Changes to a minibinder against a bacterial YdhG-like protein

The target is a bacterial YdhG-like domain-containing protein.

Target sequence: MKDAQQEQNPSRKIDERIAELGDWRGDMLSRIRVLIRETAPDIVEEWKWRGVPTWYRDGMICTGETYKDKVKMTFAKGASLPDPTGLFNSSLDGNVRRAIDFREGDAIDEEALSALIRAAVARNAS

Starting binder sequence: NEKENLKEFLKMYGPEEAKIIREILSDMKKAKSQKEKEKVLEKLGKYVKKNPDLADFYEDVKEKGFEKALA

Predicted complex (target, then binder):
């Protein structure tokens, strides 16, 4: 029904989370989301049952979790992706996952991040 | 339903990690007192030492509490 479909609309849930944050974390998450959707226009947005923005194409690509002092972008297969500029700075001991912690005042290297997203999409497609 | 949503969420993880997450979520549902909740967090912390891919789940539970993690 309408209410169930509206309740299961992940893109709307992500909109609401960005608005709820109302600070630099919301701005950061919003910019990351724009980069993801520009880089992979057919990417599917999801809202995990625990309330985490998640992006899928042929499997999980990445998540965008917010914390008190950071926004964390986790790549499901990050350990297998080329990262020549060293964007990954978290979850470095993980077997398959890697993450980027963005803190207040951090700039996003948008060219490098788009390249990383493209690589993740290509990896799932293979 | 909740079981199908959990199954889809657990696809984010490998099978070993998924098994541990199911165990921890079950423990979280049973934990009523602060002491019981602290024991669940301690147990998860030990798993993270062996399974670094669980670190993000652990951080999420610590910061956002059991209520958010169960939702």
């Amino acid at each position: 029904m309408k209410d169930a479909q509206q309740e299961q609309n992940p893109s709307r849930k992500i909109d609401e989370r960005i608005a709820e944050l109302g600070d630099w974390r919301g701005d950061m998450l919003s910019r990351i989301r724009v980069l993801i959707r520009e880089t992979a226009p057919d990417i599917v947005e999801e809202w995990k049952w625990r309330g985490v923005p998640t992006w899928y194409r042929d499997g999980m690509i990445c998540t965008g979790e917010t914390y008190k002092d950071k926004v964390k972008m986790t790549f499901a297969k990050g350990a297998s992706l080329p990262d020549p500029t060293g964007l990954f700075n978290s979850s470095l001991d993980g077997n398959v996952r890697r993450a980027i912690d963005f803190r207040e005042g951090d700039a996003i290297d948008e060219e490098a991040l788009s390249a990383l997203i493209r690589a993740a999409v290509a990896r799932n497609a293979s | 339903n909740e079981k199908e949503n959990l199954k889809e969420f657990l696809k984010m993880y490998g099978p070993e990690e998924a098994k541990i997450i199911r165990e921890i979520l079950s423990d979280m549902k049973k934990a009523k007192s602060q002491k019981e909740k602290e024991k669940v967090l301690e147990k998860l912390g030990k798993y993270v030492k062996k399974n670094p891919d669980l670190a993000d789940f652990y951080e999420d539970v610590k910061e956002k509490g059991f209520e958010k993690a169960l939702a």

All structures and effects described here come from computation, and none has been measured in an experiment.

The first design makes the changes Asp60Phe + Leu70Gln in the starting binder. Asp60, in helix 4, forms a salt bridge with target Arg50 but lies near the like charge of target Glu65, while Leu70, in the C-terminal loop, grazes target Trp49. Computed binding goes up, and this becomes the parent sequence. Phe60 rests against target Trp49 and Arg50, and Gln70 finds no lasting partner. Relief of the repulsion between acids is a plausible reason, although neither change is tested alone.

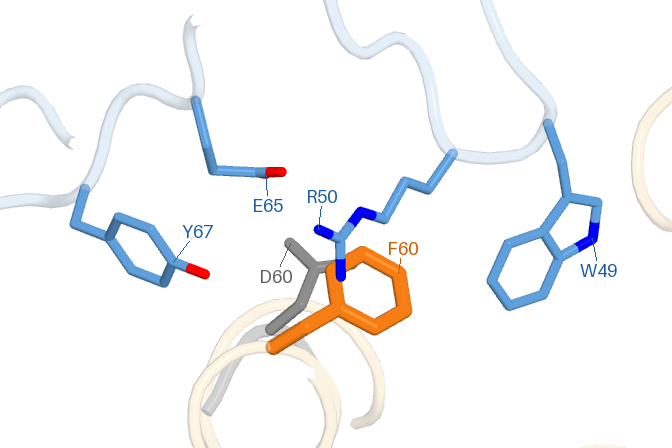
Asp60Phe beside target Trp49, Arg50, Glu65 and Tyr67, with the old side chain in gray, the new one in orange and target residues in blue. These views use one predicted model apiece and draw its polar contacts as dashes; the text counts only contacts that most of the models share.

Lys64Ser shortens a helix 4 lysine that pairs with target Glu65 and sits near the positive charge of target Arg17. The design comes out behind in the prediction and is set aside. It cannot be placed reliably on the target, but serine presumably lacks the reach and charge to engage that glutamate.

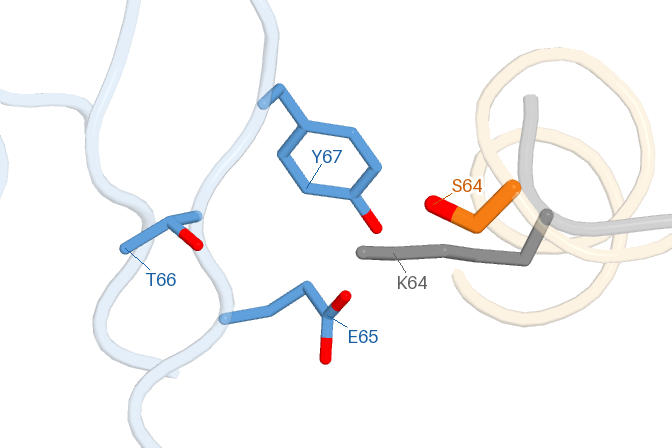
Lys64Ser with target Glu65, Thr66 and Tyr67.

Glu8Leu + Glu59Asp + Glu63Lys alters both helix 1 and helix 4. Binder Glu8 forms a salt bridge with target Lys48, and binder Glu59 with target Lys70 and Lys72. Binder Glu59 and Glu63 both lie against target Tyr67, and the latter hydrogen-bonds to the backbone of target Lys68. The combination is predicted to be severely damaging and is dropped. No dependable binding arrangement emerges. Removing, shortening and reversing the charge of acids that face lysines probably spoils the electrostatic match, though the blame cannot be divided.

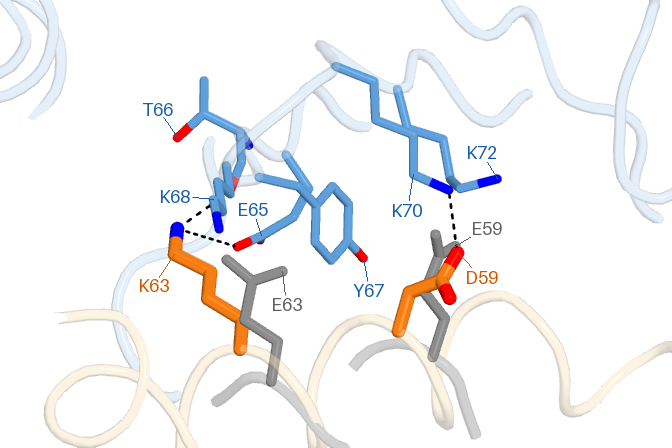
Glu59Asp + Glu63Lys near target Tyr67, Lys68, Lys70 and Lys72.

Ala71Leu enlarges the binder's C-terminal residue, which has no consistent contact with the target. The result is a far better predicted binder and becomes the parent sequence. Leu71 packs against target Trp49 and the binder shifts. Binder Met12 and the Asn5 backbone now also reach that tryptophan, while binder Leu25 leaves it, and Asn5 gains a hydrogen bond to target Lys48. Covering the indole ring with a larger nonpolar side chain likely favors this new seating.

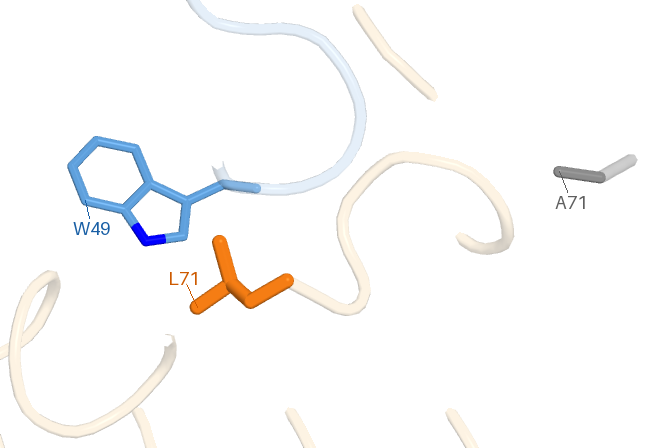
Ala71Leu and target Trp49, with the old binder laid onto the new pose.

In Phe9Leu + Asp56Arg, the helix 1 phenylalanine being replaced touches target Trp49, and the helix 4 aspartate hydrogen-bonds to target Ser91 and pairs with target Arg97. Computed binding goes down sharply, so the parent sequence stays. The model gives no trustworthy placement. An arginine facing target Arg97 would be expected to repel it, and leucine offers less surface than an aromatic ring, so either change could be responsible.

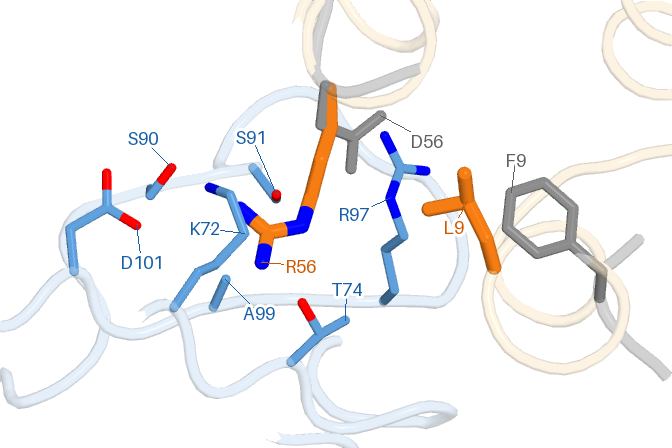
Phe9Leu + Asp56Arg laid onto the earlier design's pose, with target Lys72, Thr74, Ser91 and Arg97.

Asp53Asn neutralizes a helix 4 residue that meets target Arg97 through a salt bridge and a backbone hydrogen bond. The change is predicted to be tolerated, with no clear gain, and is not kept. Asn53 retains the backbone bond, leans on target Asp93 and hydrogen-bonds to the backbone of target Asp93 and Gly94. These contacts may repay the lost charge pair.

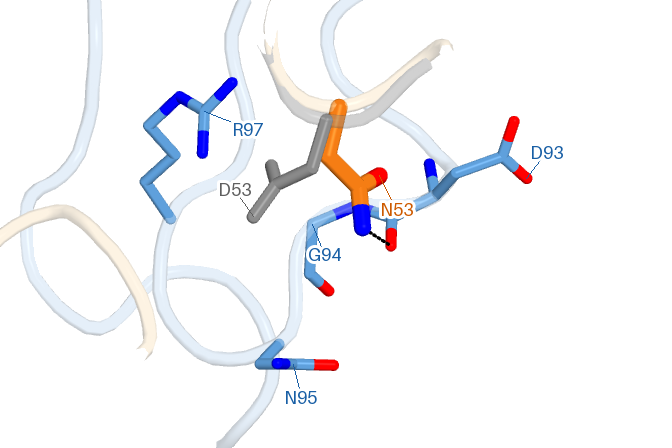
Asp53Asn among target Asp93, Gly94, Asn95 and Arg97.

Next comes Met12Asp + Gln70Gly. Met12, in helix 1, nestles among target Trp49, Met60, Ala76 and Arg97, whereas Gln70 only brushes target Arg50. This design comes out far behind in the prediction and is discarded. The binder shifts, and Asp12 hydrogen-bonds to target Tyr56 but packs only against target Met60. Gly70 has no stable contact. Putting a short, charged group into a largely nonpolar site seems the likelier cost, although glycine may also loosen the loop.

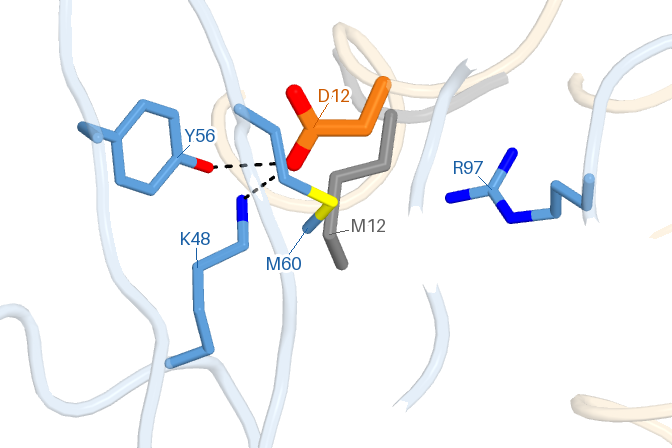
Met12Asp with target Lys48, Tyr56, Met60 and Arg97, the old binder superposed on the new pose.

Met12Ala trims the same methionine, with its broad packing from target Trp49 to Arg97, and alters nothing else. It gives a much poorer predicted binder and is not carried forward. Ala12 keeps the backbone hydrogen bond to target Arg97 but packs against target Met60 alone. Since no charge is introduced, the loss suggests that the long nonpolar side chain itself matters.

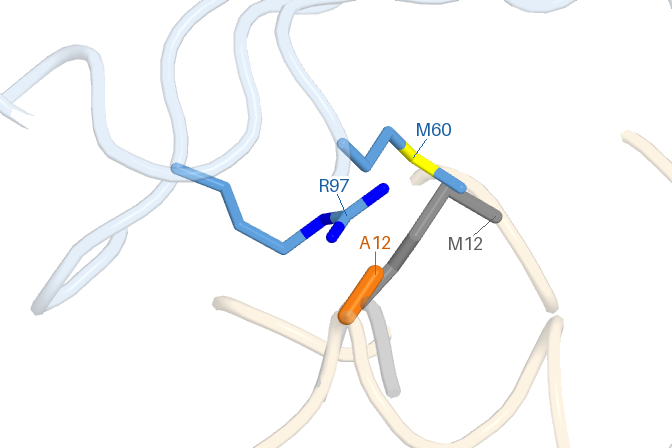
Met12Ala with target Met60 and Arg97, the old binder laid onto the new pose.

Gln70Asp places an acid at the loop position that lightly touches target Arg50. Computed binding is essentially unchanged, and the parent sequence keeps glutamine. Asp70 forms a salt bridge and a backbone hydrogen bond with that arginine. A charge pair near a flexible chain end may gain little over contact with water.

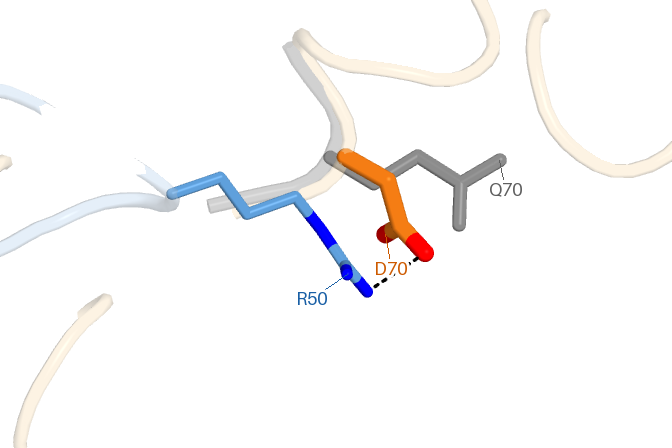
Gln70Asp next to target Arg50.

Glu59Val replaces the helix 4 glutamate that lies along target Tyr67 and pairs with target Lys70. The change is predicted to be strongly damaging and is dropped. Val59 still touches the tyrosine, but the salt bridge is gone, and binder Met12 loses its hold on target Arg97. Nonpolar contact alone appears insufficient at position 59.

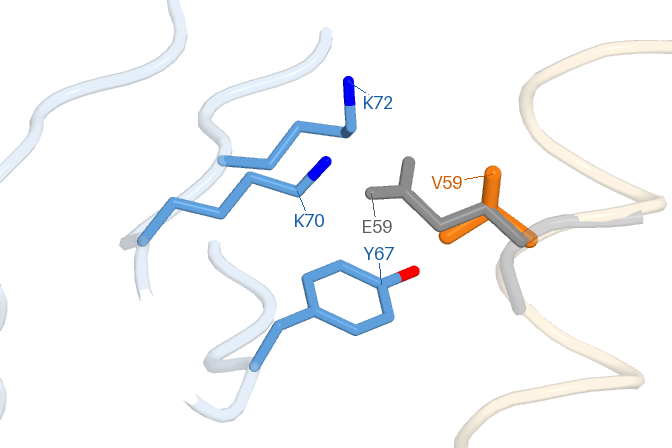
Glu59Val facing target Tyr67, Lys70 and Lys72.

Asn5Ser shortens a helix 1 residue that hydrogen-bonds to target Lys48 and, through its backbone, to target Trp49. Computed binding goes down a long way, and asparagine stays. Ser5 touches the tryptophan and bonds to its backbone but no longer engages the lysine. The binder shifts, parting its Glu8 from target Tyr56 and its Met12 from target Trp49. This wider rearrangement may cost more than the local bond.

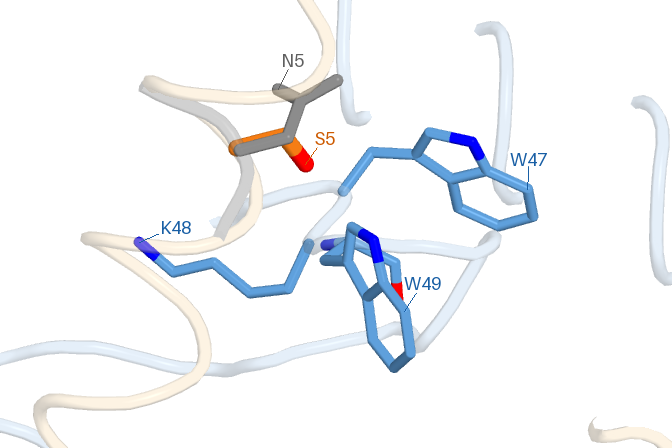
Asn5Ser with target Trp47, Lys48 and Trp49, the old binder overlaid on the new pose.

Glu8Ala removes a helix 1 side chain that pairs with target Lys48 and both packs against and hydrogen-bonds to target Tyr56. The design is a far poorer predicted binder and is set aside. Ala8 scarcely reaches the lysine and loses the tyrosine, and binder Asn5 also lets go of the lysine. The glutamate probably helps fix this helix on the target.

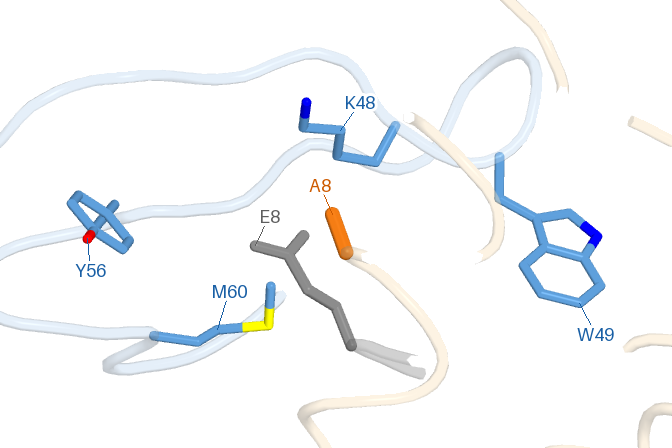
Glu8Ala near target Lys48, Trp49, Tyr56 and Met60.

Tyr13Gln + Leu71Arg changes two loop residues, which rest on target Arg97 and Trp49 respectively. In the prediction the pair comes out far behind the parent sequence, which is retained. No convincing complex is modelled. Losing the leucine's nonpolar contact would fit the effect of Ala71Leu, but removal of the tyrosine ring could contribute too.

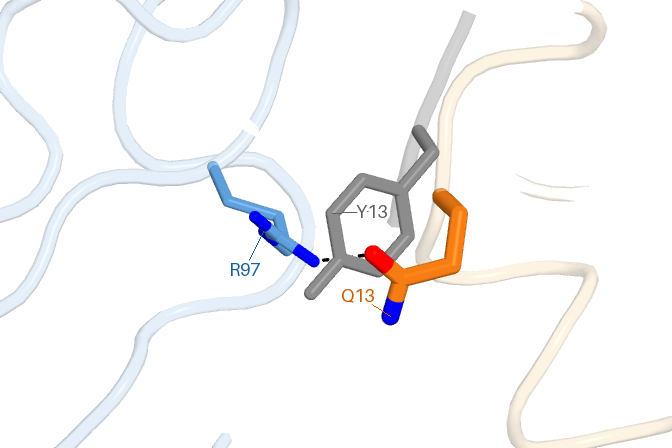
Tyr13Gln beside target Arg97.

Phe60Tyr adds a hydroxyl to a ring that, in the current parent sequence, packs against target Val52. This is predicted to be highly damaging and is not adopted. Tyr60 touches target Trp49, Arg50, Val52 and Glu65 and bonds to the backbone of target Arg50, so its own contacts do not explain the loss. Accommodating the longer rigid group may disturb other positions, since binder Met12 leaves target Trp49 and binder Asp53 loses its salt bridge to target Arg97.

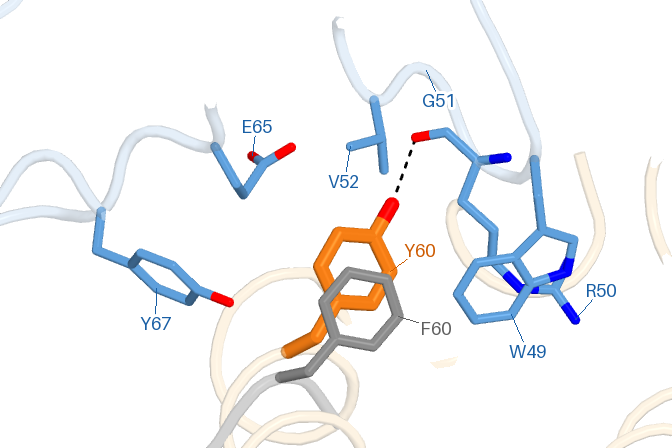
Phe60Tyr among target Trp49, Arg50, Val52 and Glu65.

Glu59Asp, now on its own, shortens the acid that contacts target Tyr67 and Lys70. Computed binding goes down steeply, and glutamate is retained. Asp59 keeps the salt bridge but no longer lies against the tyrosine, and binder Asp53 and Phe60 lose contacts as well. Taken with the valine result, this suggests a need for both charge and length, with a shorter acid perhaps pulling the helix out of place.

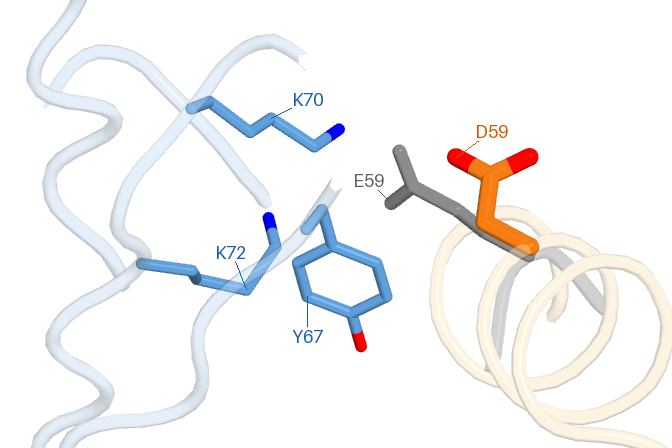
Glu59Asp with target Tyr67, Lys70 and Lys72.

Lys64Arg exchanges one positive side chain for another where the lysine pairs with target Glu65 and bonds to the backbone of target Thr66. The change is predicted to be advantageous and enters the parent sequence. Arg64 instead hydrogen-bonds to the backbone of target Trp49 and Arg50, and binder Glu59 gains a salt bridge with target Lys72. The branched guanidinium group may secure this target loop well enough to outweigh contacts lost at binder Asn5 and Phe60.

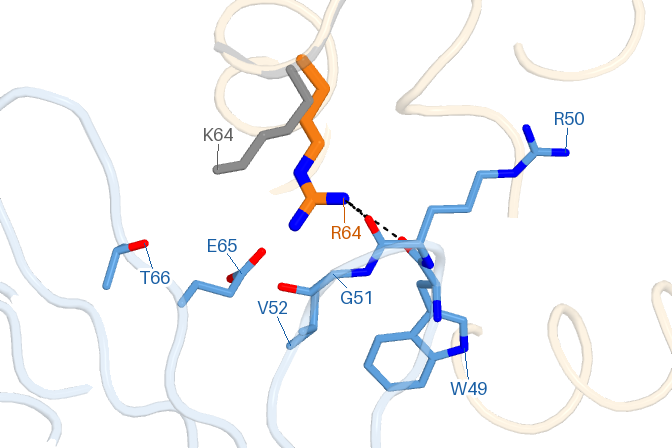
Lys64Arg with target Trp49, Arg50, Glu65 and Thr66.

Glu8Ile puts a branched nonpolar residue where glutamate now touches target Trp49, Tyr56 and Met60 and hydrogen-bonds to the tyrosine. A much poorer predicted binder results, and it is dropped. Ile8 keeps only the packing against target Tyr56. As with alanine, the hydrogen bond is missing, which suggests that the site prefers a long side chain with a polar tip.

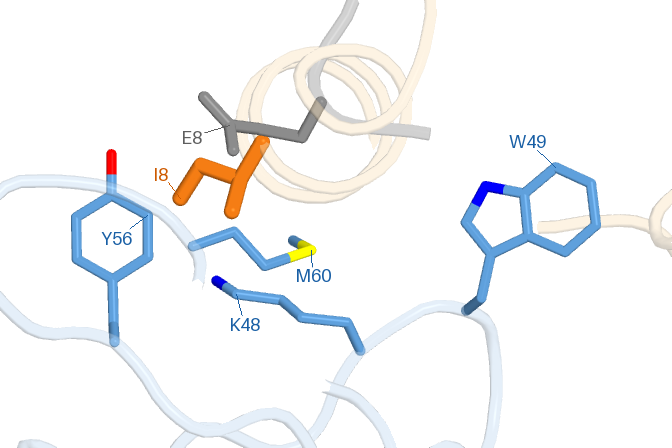
Glu8Ile beside target Lys48, Trp49, Tyr56 and Met60.

Asn5Asp + Lys11Glu + Phe60Arg alters charges on helices 1 and 4. At this stage Asn5 has only its backbone bond to target Trp49, Lys11 skims target Val96, and Phe60 makes glancing contact with target Trp49, Val52, Glu65 and Tyr67. The design comes out ahead in the prediction and becomes the parent sequence. Asp5 adds a salt bridge with target Lys48, Arg60 pairs with target Glu65 and bonds to the backbone of target Trp49, and Glu11 remains peripheral. Better charge matching is the likely reason, but no single change can be credited.

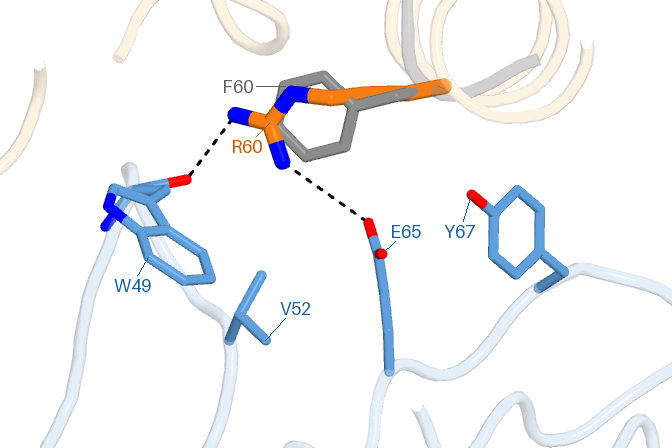
Phe60Arg with target Trp49, Val52, Glu65 and Tyr67.

Arg64Lys restores lysine where arginine bonds to the backbone of target Trp49 and Arg50 and now also pairs with target Glu65. The reversal is predicted to be tolerated, leaving computed binding about level, and arginine stays. Lys64 keeps the salt bridge and returns to the backbone of target Thr66. Arginine's earlier advantage may have faded because binder Arg60 now also holds the backbone of target Trp49.

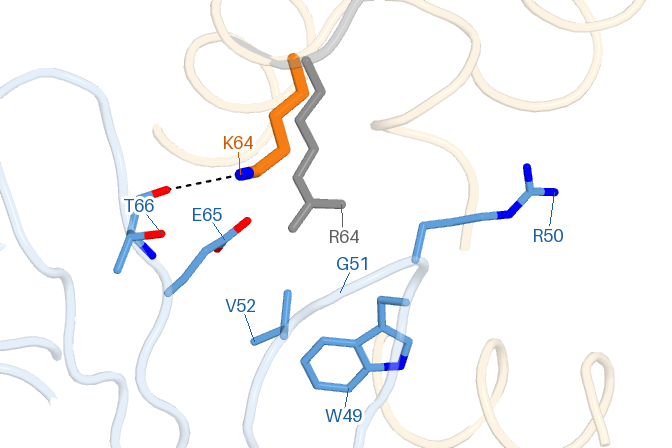
Arg64Lys near target Trp49, Arg50, Glu65 and Thr66.

The best design overall carries Asn5Asp + Lys11Glu + Asp60Arg + Lys64Arg + Leu70Gln + Ala71Leu. It is a far better predicted binder than the starting sequence, and its interface is modelled with confidence.

Final binder sequence: NEKEDLKEFLEMYGPEEAKIIREILSDMKKAKSQKEKEKVLEKLGKYVKKNPDLADFYERVKERGFEKAQL

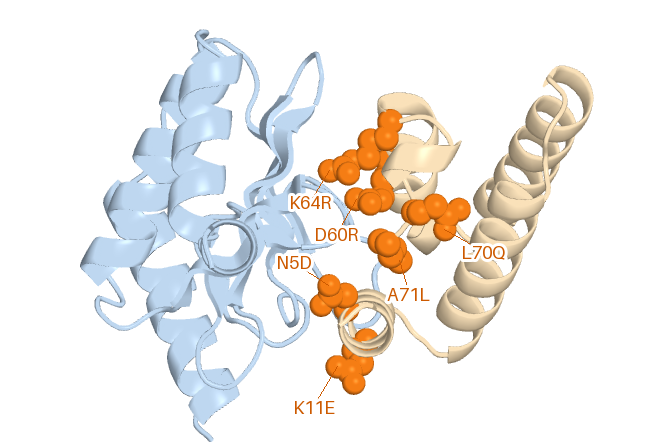
The whole final complex, with the target in pale blue, the binder in pale orange and the side chains that differ from the start as orange spheres.

The predictions favor a binder that surrounds target Trp49 with sizeable nonpolar side chains, here Phe9, Met12 and Leu71. Single changes support methionine at 12 and leucine at 71. The case for binder Phe9, and for binder Tyr13 against target Arg97, rests on contacts and combined changes.

Around this center, the predictions favor acids facing the target's basic residues. Binder position 8 does best with glutamate, reaching target Tyr56 and Lys48, as does position 59, reaching target Lys70. Binder Asp5 opposite target Lys48 and binder Asp56 opposite target Arg97 fit the same pattern, though neither is isolated. Near target Glu65 and the backbone of target Trp49 and Arg50, the preference is for long positive side chains at binder positions 60 and 64, with lysine about as good as arginine at 64 in the design carrying Arg60. There is some latitude at binder position 53, which accepts asparagine, and at 70, which accepts aspartate.

The predictions argue against shrinking binder Met12, making either key glutamate shorter or nonpolar, and placing serine at 5 or 64 or tyrosine at 60. Extra contacts at one position do not by themselves mean better computed binding, so each change is best judged together with what it does to the rest of the interface.